Interviewer: The target is a bacterial RiboL-PSP-HEPN domain-containing protein, and the design is a 63-residue minibinder.

Target sequence: MTTKKDLAVAFMHNNLNQLTGFHNHVHGFFNDNLKDSQLSEEINQHQKNFLKREYEINLPNQLRKSVFLMMFGHLEECLHLSWLASGEPIQLNKSEFGIAKYKPFVRDHLGFNLGSDSDWAYIQECQLIRNAIIHAAGRVSLLKKPHEVESLLKQRSDYFEMEHDRVYLTNTGISAFQKSIARFTERVERAI

Starting design: MADEELTDEEILEFVKKMGTGNDDLSLEQILLIVKNPGKYFIINYGDDDDEDEEYLEYRRKVF

Predicted starting complex, target first:
């Protein structure tokens, strides 16, 4: 016995695992290259310091940003497929973008209490960072409302940081995001 | 609608409609995936070769 719900759950579960595996594999290459560069006898200490910054900081920051954007896209896809599997029970507001157009589906049709949902709350915070990355190249000074992101950075310094006007997710931040979207999308999929 | 049992043809059609790049799976493979979703893998920052190898083994057995 197989339903549209069963299919959506299984394939979205595996899609998130592929994104997680991608992150982990690429991070492993950075770790290997970091180790090799620091053990090399063919480069001087200045070159080692440069490569250490590249493999330990710059490249991992770029990887987390890229994976975060892909995982956010995965969240949007899960919401879309859940709505589709439900038989398109409400008309989506075409003037809304991203996950906002699915809010009436999740809240009103599925009955979620989004006001007290901690996974949804964190996803909303992450959406501010996602929007900064997409629309302003991560530069807080280019945002229309920079104070929203600045306030978030103070409130959530464990999860988000800024260097030279650009926002980044920390290791803790992307791990929390992956877990929040996994839990949230599973609850949505089970509720359809 | 979401709880209705699908025919074999409806299963194949819906997998295609999802657009996840899994259009070439057989019905047998699809049903195996549904019955065996596996665990969620977590983000890691060290060399967890055992977990990475476990993920690849799951993919080989199921997909």
């Amino acid at each position: 016995m197989t339903t549209k719900k069963d299919l959506a759950v299984a394939f979205m579960h595996n899609n998130l695992n592929q994104l997680t595996g991608f992150h982990n594999h690429v991070h492993g290459f950075f770790n290997d290259n970091l180790k090799d560069s620091q053990l090399s006898e063919e480069i001087n200490q200045h070159q080692k310091n440069f490569l250490k910054r590249e493999y330990e900081i710059n490249l991992p920051n770029q990887l987390r940003k890229s994976v975060f954007l892909m995982m956010f896209g995965h969240l949007e896809e899960c919401l879309h497929l859940s709505w589709l599997a439900s038989g398109e029970p409400i008309q989506l507001n075409k003037s809304e973008f991203g996950i906002a157009k699915y809010k009436p589906f999740v809240r009103d049709h599925l009955g979620f209490n989004l006001g007290s949902d901690s996974d949804w709350a964190y996803i909303q915070e992450c959406q501010l960072i996602r929007n900064a990355i997409i629309h302003a190249a991560g530069r807080v000074s280019l945002l229309k409302k920079p104070h929203e992101v600045e306030s978030l950075l103070k409130q959530r310094s464990d999860y988000f940081e800024m260097e030279h006007d650009r926002v980044y997710l920390t290791n803790t931040g992307i791990s929390a995001f992956q877990k929040s979207i996994a839990r949230f999308t599973e609850r949505v999929e089970r509720a359809i | 609608m979401a709880d209705e049992e699908l025919t074999d043809e409806e299963i194949l059609e819906f997998v295609k409609k999802m657009g996840t790049g899994n259009d070439d799976l057989s019905l047998e493979q699809i049903l195996l995936i549904v019955k065996n979703p596996g665990k969620y893998f977590i983000i890691n920052y060290g060399d967890d070769d055992d977990e990475d190898e476990e993920y690849l083994e799951y993919r080989r057995k199921v997909f």

How does it sit?

Designer: Every structure and binding effect here is a computational prediction, with nothing measured. The binder's opening loop lies along target M1 to K5, and its first two helices cover target L7 and F11. Binder loop residues 37 to 45 run past target H13, N17, N24 and Q178, while the third helix meets target N14 and Q18. Each candidate modifies the template, the best design so far.

Interviewer: A colleague expects K17R with L25K to bind more poorly than the template. Do the predictions agree?

Designer: Yes, far more poorly. Binder K17 rests against target L84, whereas arginine finds no steady partner. L25 covers target F11, while lysine only grazes target N14 and Q18. Removing hydrophobic cover from that aromatic ring may be costly.

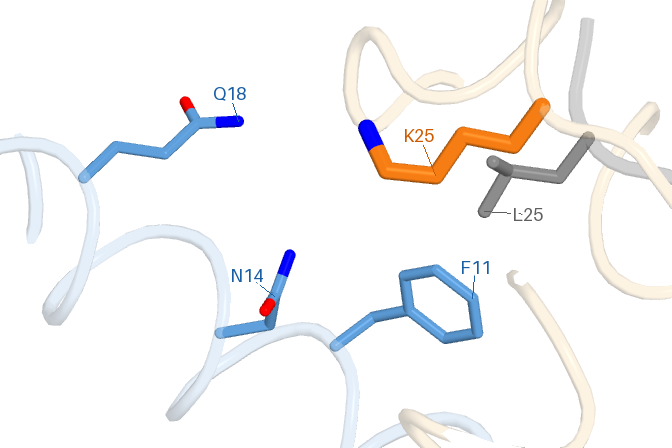
L25K near target F11, N14 and Q18, with the old side chain gray, the new one orange and target residues blue. Here and below, any dashes link polar atoms that lie close in one sampled model; only those that persist from model to model count as bonds in the text.

Interviewer: Is predicted binding lower or higher after L6F and F14M?

Designer: Much lower, with no reliable pose. Binder L6 makes a backbone hydrogen bond with target T2 and touches T3 and K4; binder F14 lies against target K4, L7 and A85. Either change might spoil that fit.

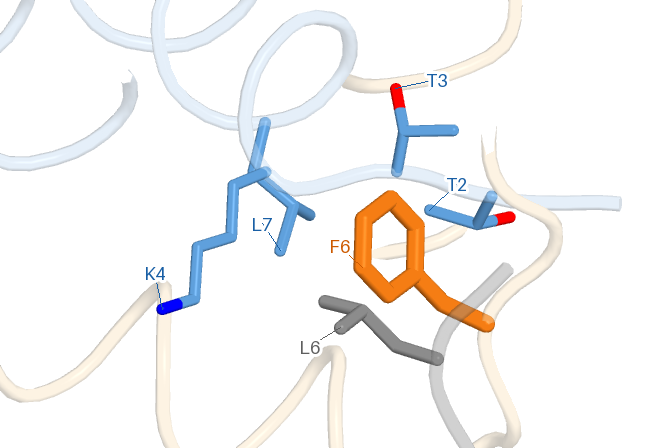
L6F, laid onto the template's pose, near target T2, T3, K4 and L7.

Interviewer: Is a candidate with I43P and Y45F expected to bind less well?

Designer: Far less well, and its placement is uncertain. Binder I43 nestles among target H23, M71, I174 and Q178; proline would shorten that reach and constrain the backbone. Phenylalanine lacks the hydroxyl Y45 has available for bonding to target N171 and S175.

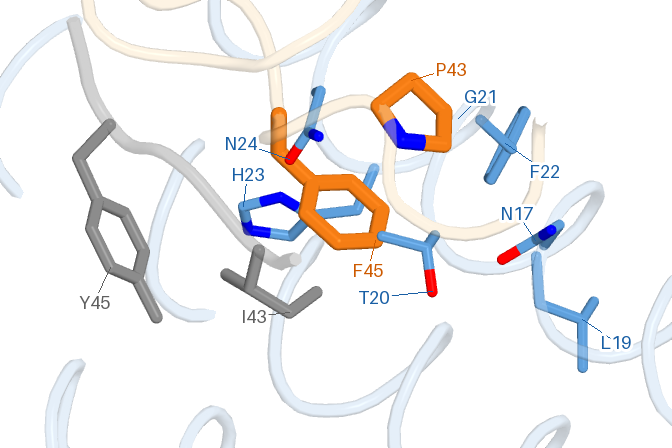
I43P and Y45F, laid onto the template's pose, near target T20, H23 and N24.

Interviewer: Do G38T and Y40L improve modelled binding, or are they a liability?

Designer: A large liability, leaving no dependable pose. Binder G38 bonds to target H13 through its backbone, perhaps in a shape threonine resists. Leucine also replaces the Y40 ring lying against target H13, L16 and A182.

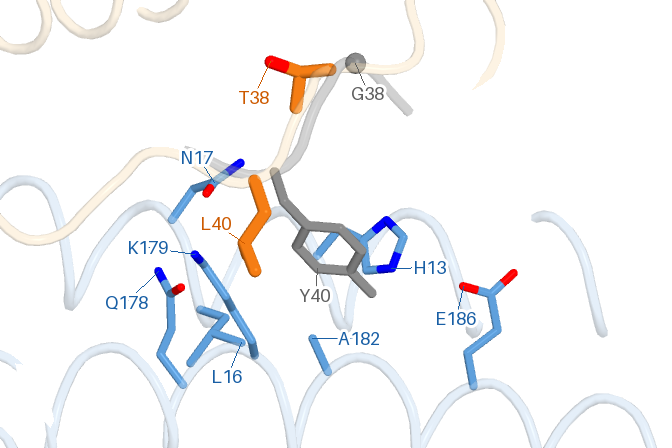
G38T and Y40L near target H13, L16 and A182.

Interviewer: How do Y45K and R59E stack up against the template?

Designer: Roughly level in predicted binding. Binder K45 loses tyrosine's hydrogen bonds to target N171 and S175 but keeps the backbone bonds to H27 and N31. Binder E59 gives up arginine's contact with target Q18. Neither original side chain seems essential.

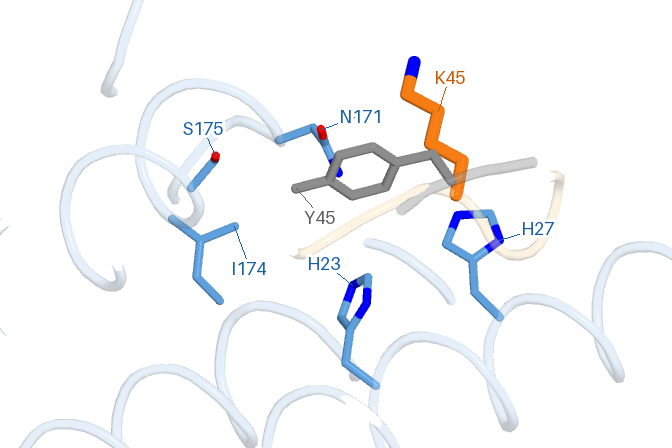
Y45K near target H23, H27, N171 and S175.

Interviewer: My colleague expects A2G with F41E to strengthen binding. What is your view?

Designer: It is predicted to weaken. Binder G2 keeps its backbone bond with target K5 but loses T3 and I192. Binder F41 bonds through its backbone to target N17 and Q178, while E41 bonds to N24 instead, suggesting the loop shifts.

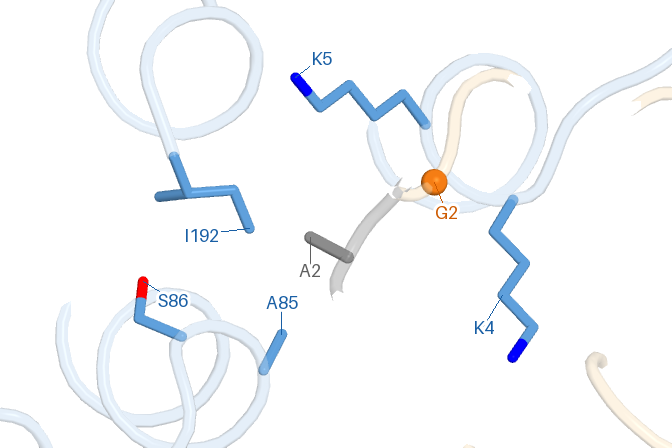
A2G near target K4, K5 and I192.

Interviewer: Is computed binding lower or higher after D47N and Y58R?

Designer: Essentially the same. Binder position 47 has no steady contact either way. R58 loses tyrosine's contact with target N14, which appears dispensable in this template.

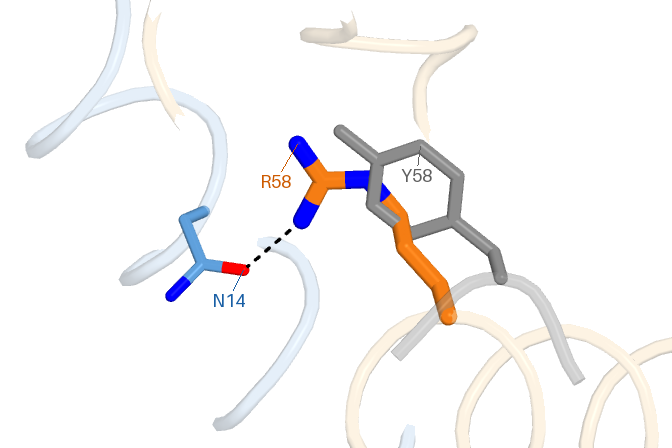
Y58R near target N14.

Interviewer: Does a candidate with M18R and Y55W bind less well in the model?

Designer: Much less well, without a trustworthy pose. Binder M18 sits among target L7, F11 and L81, a greasy patch that probably suits a charge poorly. Tryptophan also adds bulk where binder Y55 meets target N17 and Q18, so the cause stays open.

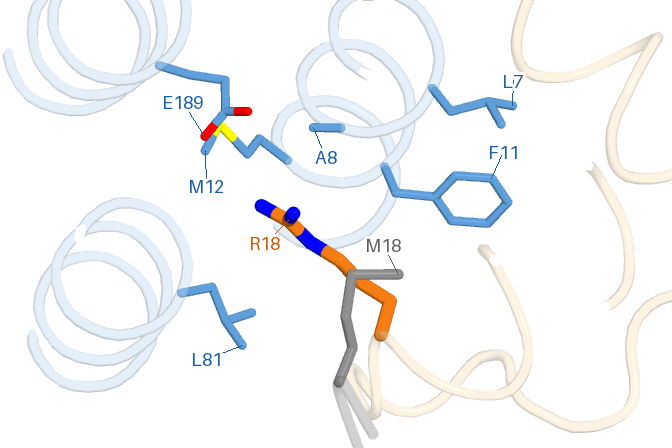
M18R near target L7, F11 and L81.

Interviewer: Are E4K and Y45W predicted to help or hurt?

Designer: Neither; they are about neutral. Binder position 4 only skims the target, before and after. Binder W45 leaves target H23 and H27 for R64, V67, I174 and S175, and hydrogen bonds to Q178. Position 45 appears accommodating, which casts suspicion on the proline in the earlier I43P and Y45F pair.

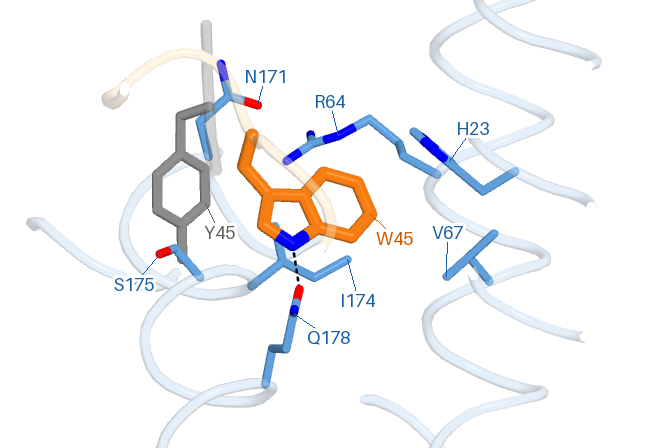
Y45W, with the old binder laid onto the new pose, near target R64, V67, I174 and S175.

Interviewer: Where do G38F and I42Q stand against the template?

Designer: Far behind in predicted binding. Binder Q42 keeps isoleucine's backbone bond to target N24, but position 38's bond moves from target H13 to N17. Binder F14 and M18 also lose target A85 and L7, respectively. Both replacements of G38 have fared badly, hinting that glycine's flexibility matters, though neither came alone.

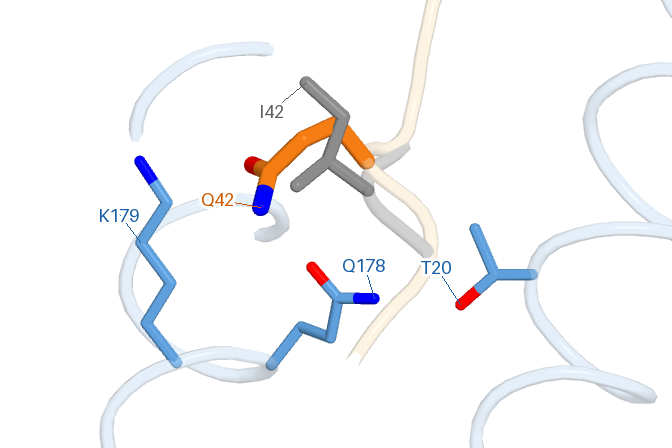
I42Q near target T20, Q178 and K179.

Interviewer: My colleague thinks L6V with R59L binds more poorly. Is that the prediction?

Designer: Yes, by a wide margin, and no pose is convincing. Binder R59's contact with target Q18 seemed expendable earlier, so I suspect L6. Leucine may fit against target T3 and K4 better than either the shorter valine or the bulkier phenylalanine.

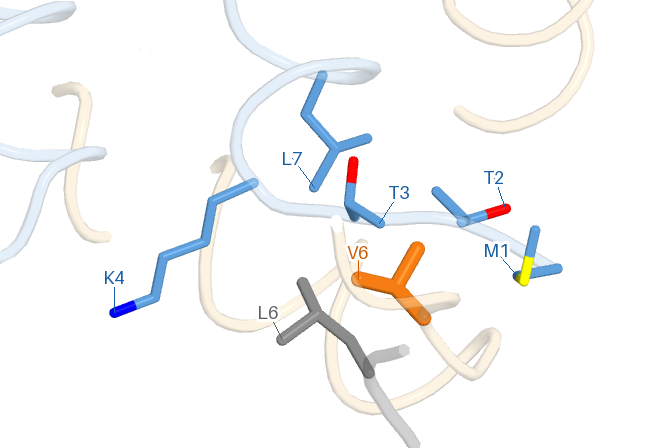
L6V, laid onto the template's pose, near target T2, T3 and K4.

Interviewer: Is predicted binding lower or higher after P37S and Y40R?

Designer: Higher, and this becomes the template. Binder S37 retains proline's backbone bond to target H13 and adds contact with A10. R40 gives up tyrosine's contacts with target L16 and A182 but hydrogen bonds to H13 while still lying against it. A freer backbone and a long hydrogen bond donor may suit this histidine, though I cannot divide the credit.

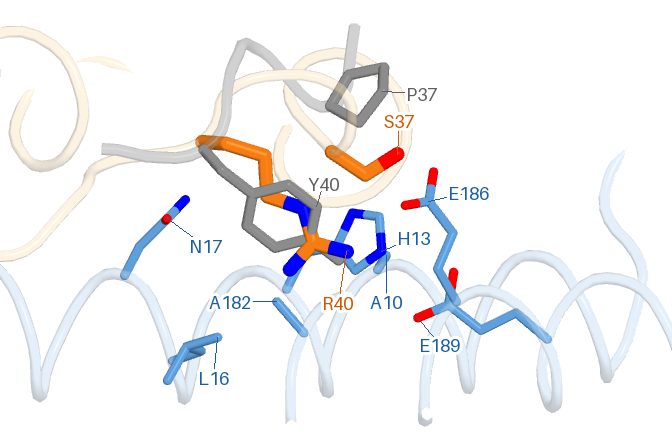
P37S and Y40R near target A10, H13, L16 and A182.

Interviewer: Is the candidate with I33M and Y45D expected to bind less well than this new template?

Designer: No, better, so both changes carry forward too. Binder M33 keeps isoleucine's contacts with target A10 and F11 and extends to N14, plausibly through its longer, flexible chain. Binder D45 sheds the ring's contacts, yet its backbone bonds to target H27 as well as N31. Again, the backbone seems to matter more there than the ring.

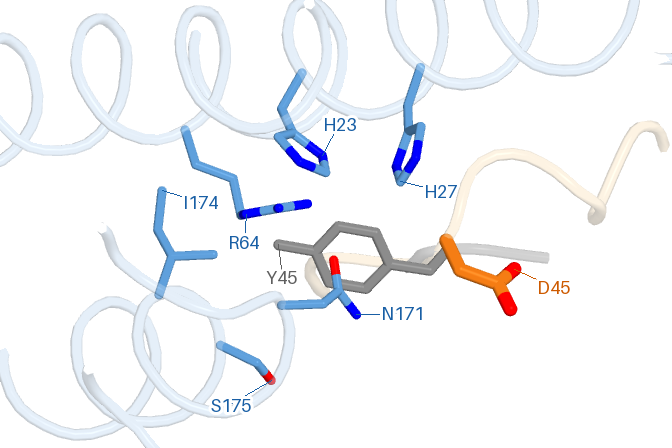
Y45D near target H23, H27 and N171.

Interviewer: Do F41V and I42R improve modelled binding, or are they a liability?

Designer: A liability. Binder V41 keeps phenylalanine's contacts with target N17, T20 and Q178. R42 keeps the backbone bond to target N24, adds a hydrogen bond to Q178 and touches K179. That brings like charges together, a possible cost. Binder Y55 also loses target H25, and Y58 loses N17.

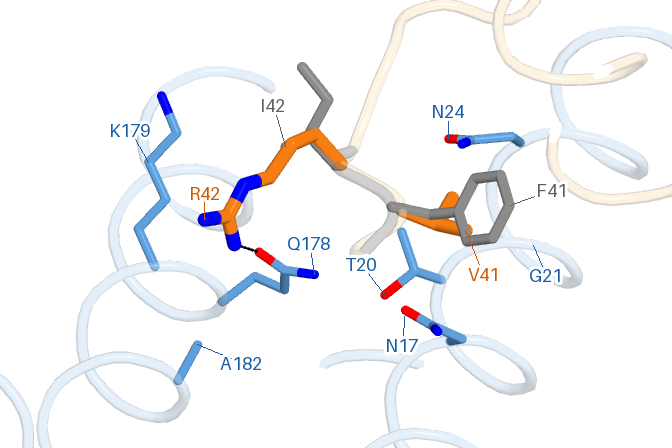
F41V and I42R near target N17, T20, Q178 and K179.

Interviewer: How does I42R paired with N44D stack up?

Designer: Behind the template in predicted binding. Binder D44 keeps asparagine's contacts with target N24 and adds a hydrogen bond, and binder R40 gains a salt bridge with target E186. Those gains don't explain the drop. R42 again sits beside target K179, making it the common suspect, though it is never tested alone.

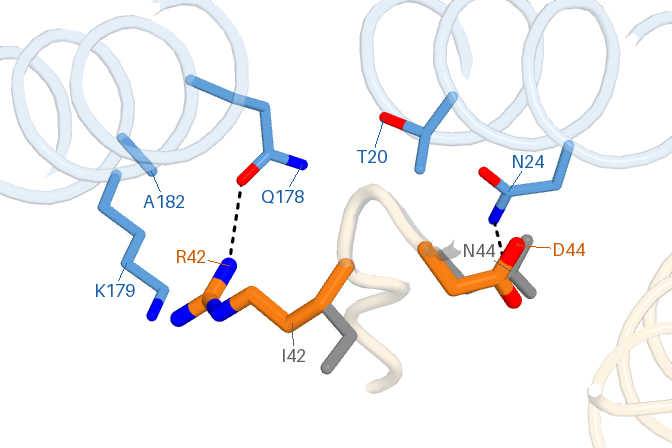
I42R and N44D near target N24, Q178 and K179.

Interviewer: My colleague expects N22Y with G46D to bind more strongly. Does the model agree?

Designer: No, it predicts weaker binding. Binder Y22 keeps asparagine's contact with target F11 and adds hydrogen bonds to N14 and Q18. Position 46 remains at the fringe, but nearby binder I43, N44 and D47 lose contacts with target S175, N24 and N31, respectively. Replacing glycine may reshape that loop.

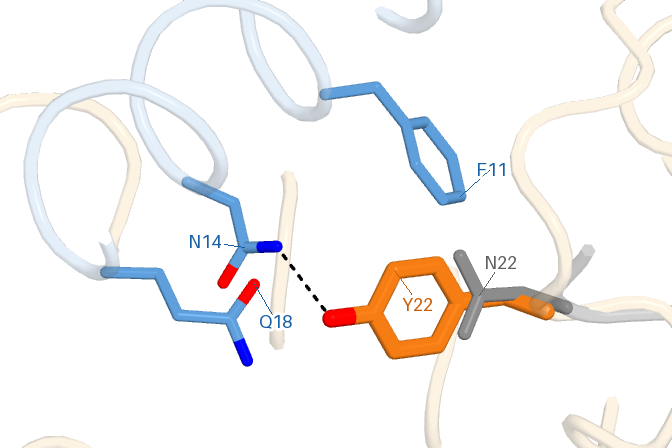
N22Y near target F11, N14 and Q18.

Interviewer: Which design comes out best overall?

Designer: The one carrying I33M, P37S, Y40R and Y45D. It is predicted to bind far better than the start, with a confidently modelled interface.

Final design: MADEELTDEEILEFVKKMGTGNDDLSLEQILLMVKNSGKRFIINDGDDDDEDEEYLEYRRKVF

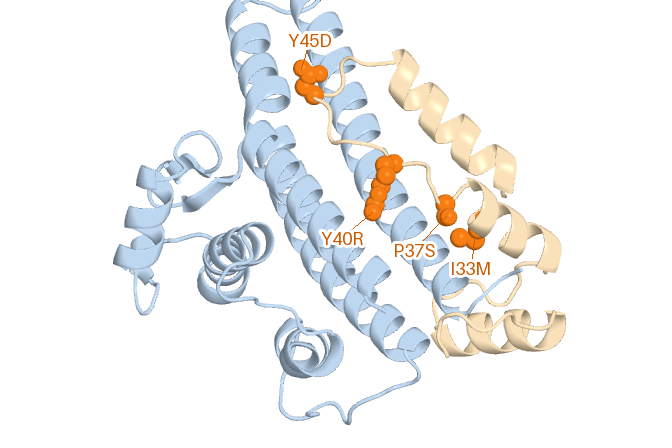
The final complex, with the target pale blue, the binder pale orange and side chains that differ from the start as orange spheres.

Interviewer: What does this target want from a binder?

Designer: The predictions favor hydrophobic cover over target L7, F11 and L81, supplied by binder F14, M18, L25 and M33, with leucine at binder position 6 beside the target's first residues. They also favor a loop whose backbone bonds to target H13, N17, N24, H27, N31 and Q178. In that binder loop, the preferred combination is a small serine at 37, glycine at 38, arginine at 40, hydrophobic side chains from 41 to 43 and glycine at 46. Position 45 tolerates varied chemistry, with aspartate in the best design.

Because the changes come in pairs, the cautions are inferences: avoid charges at binder 18 and 25, proline at 43, arginine at 42 beside target K179, and replacing the loop's glycines. Extra hydrogen bonds alone do not ensure better predicted binding.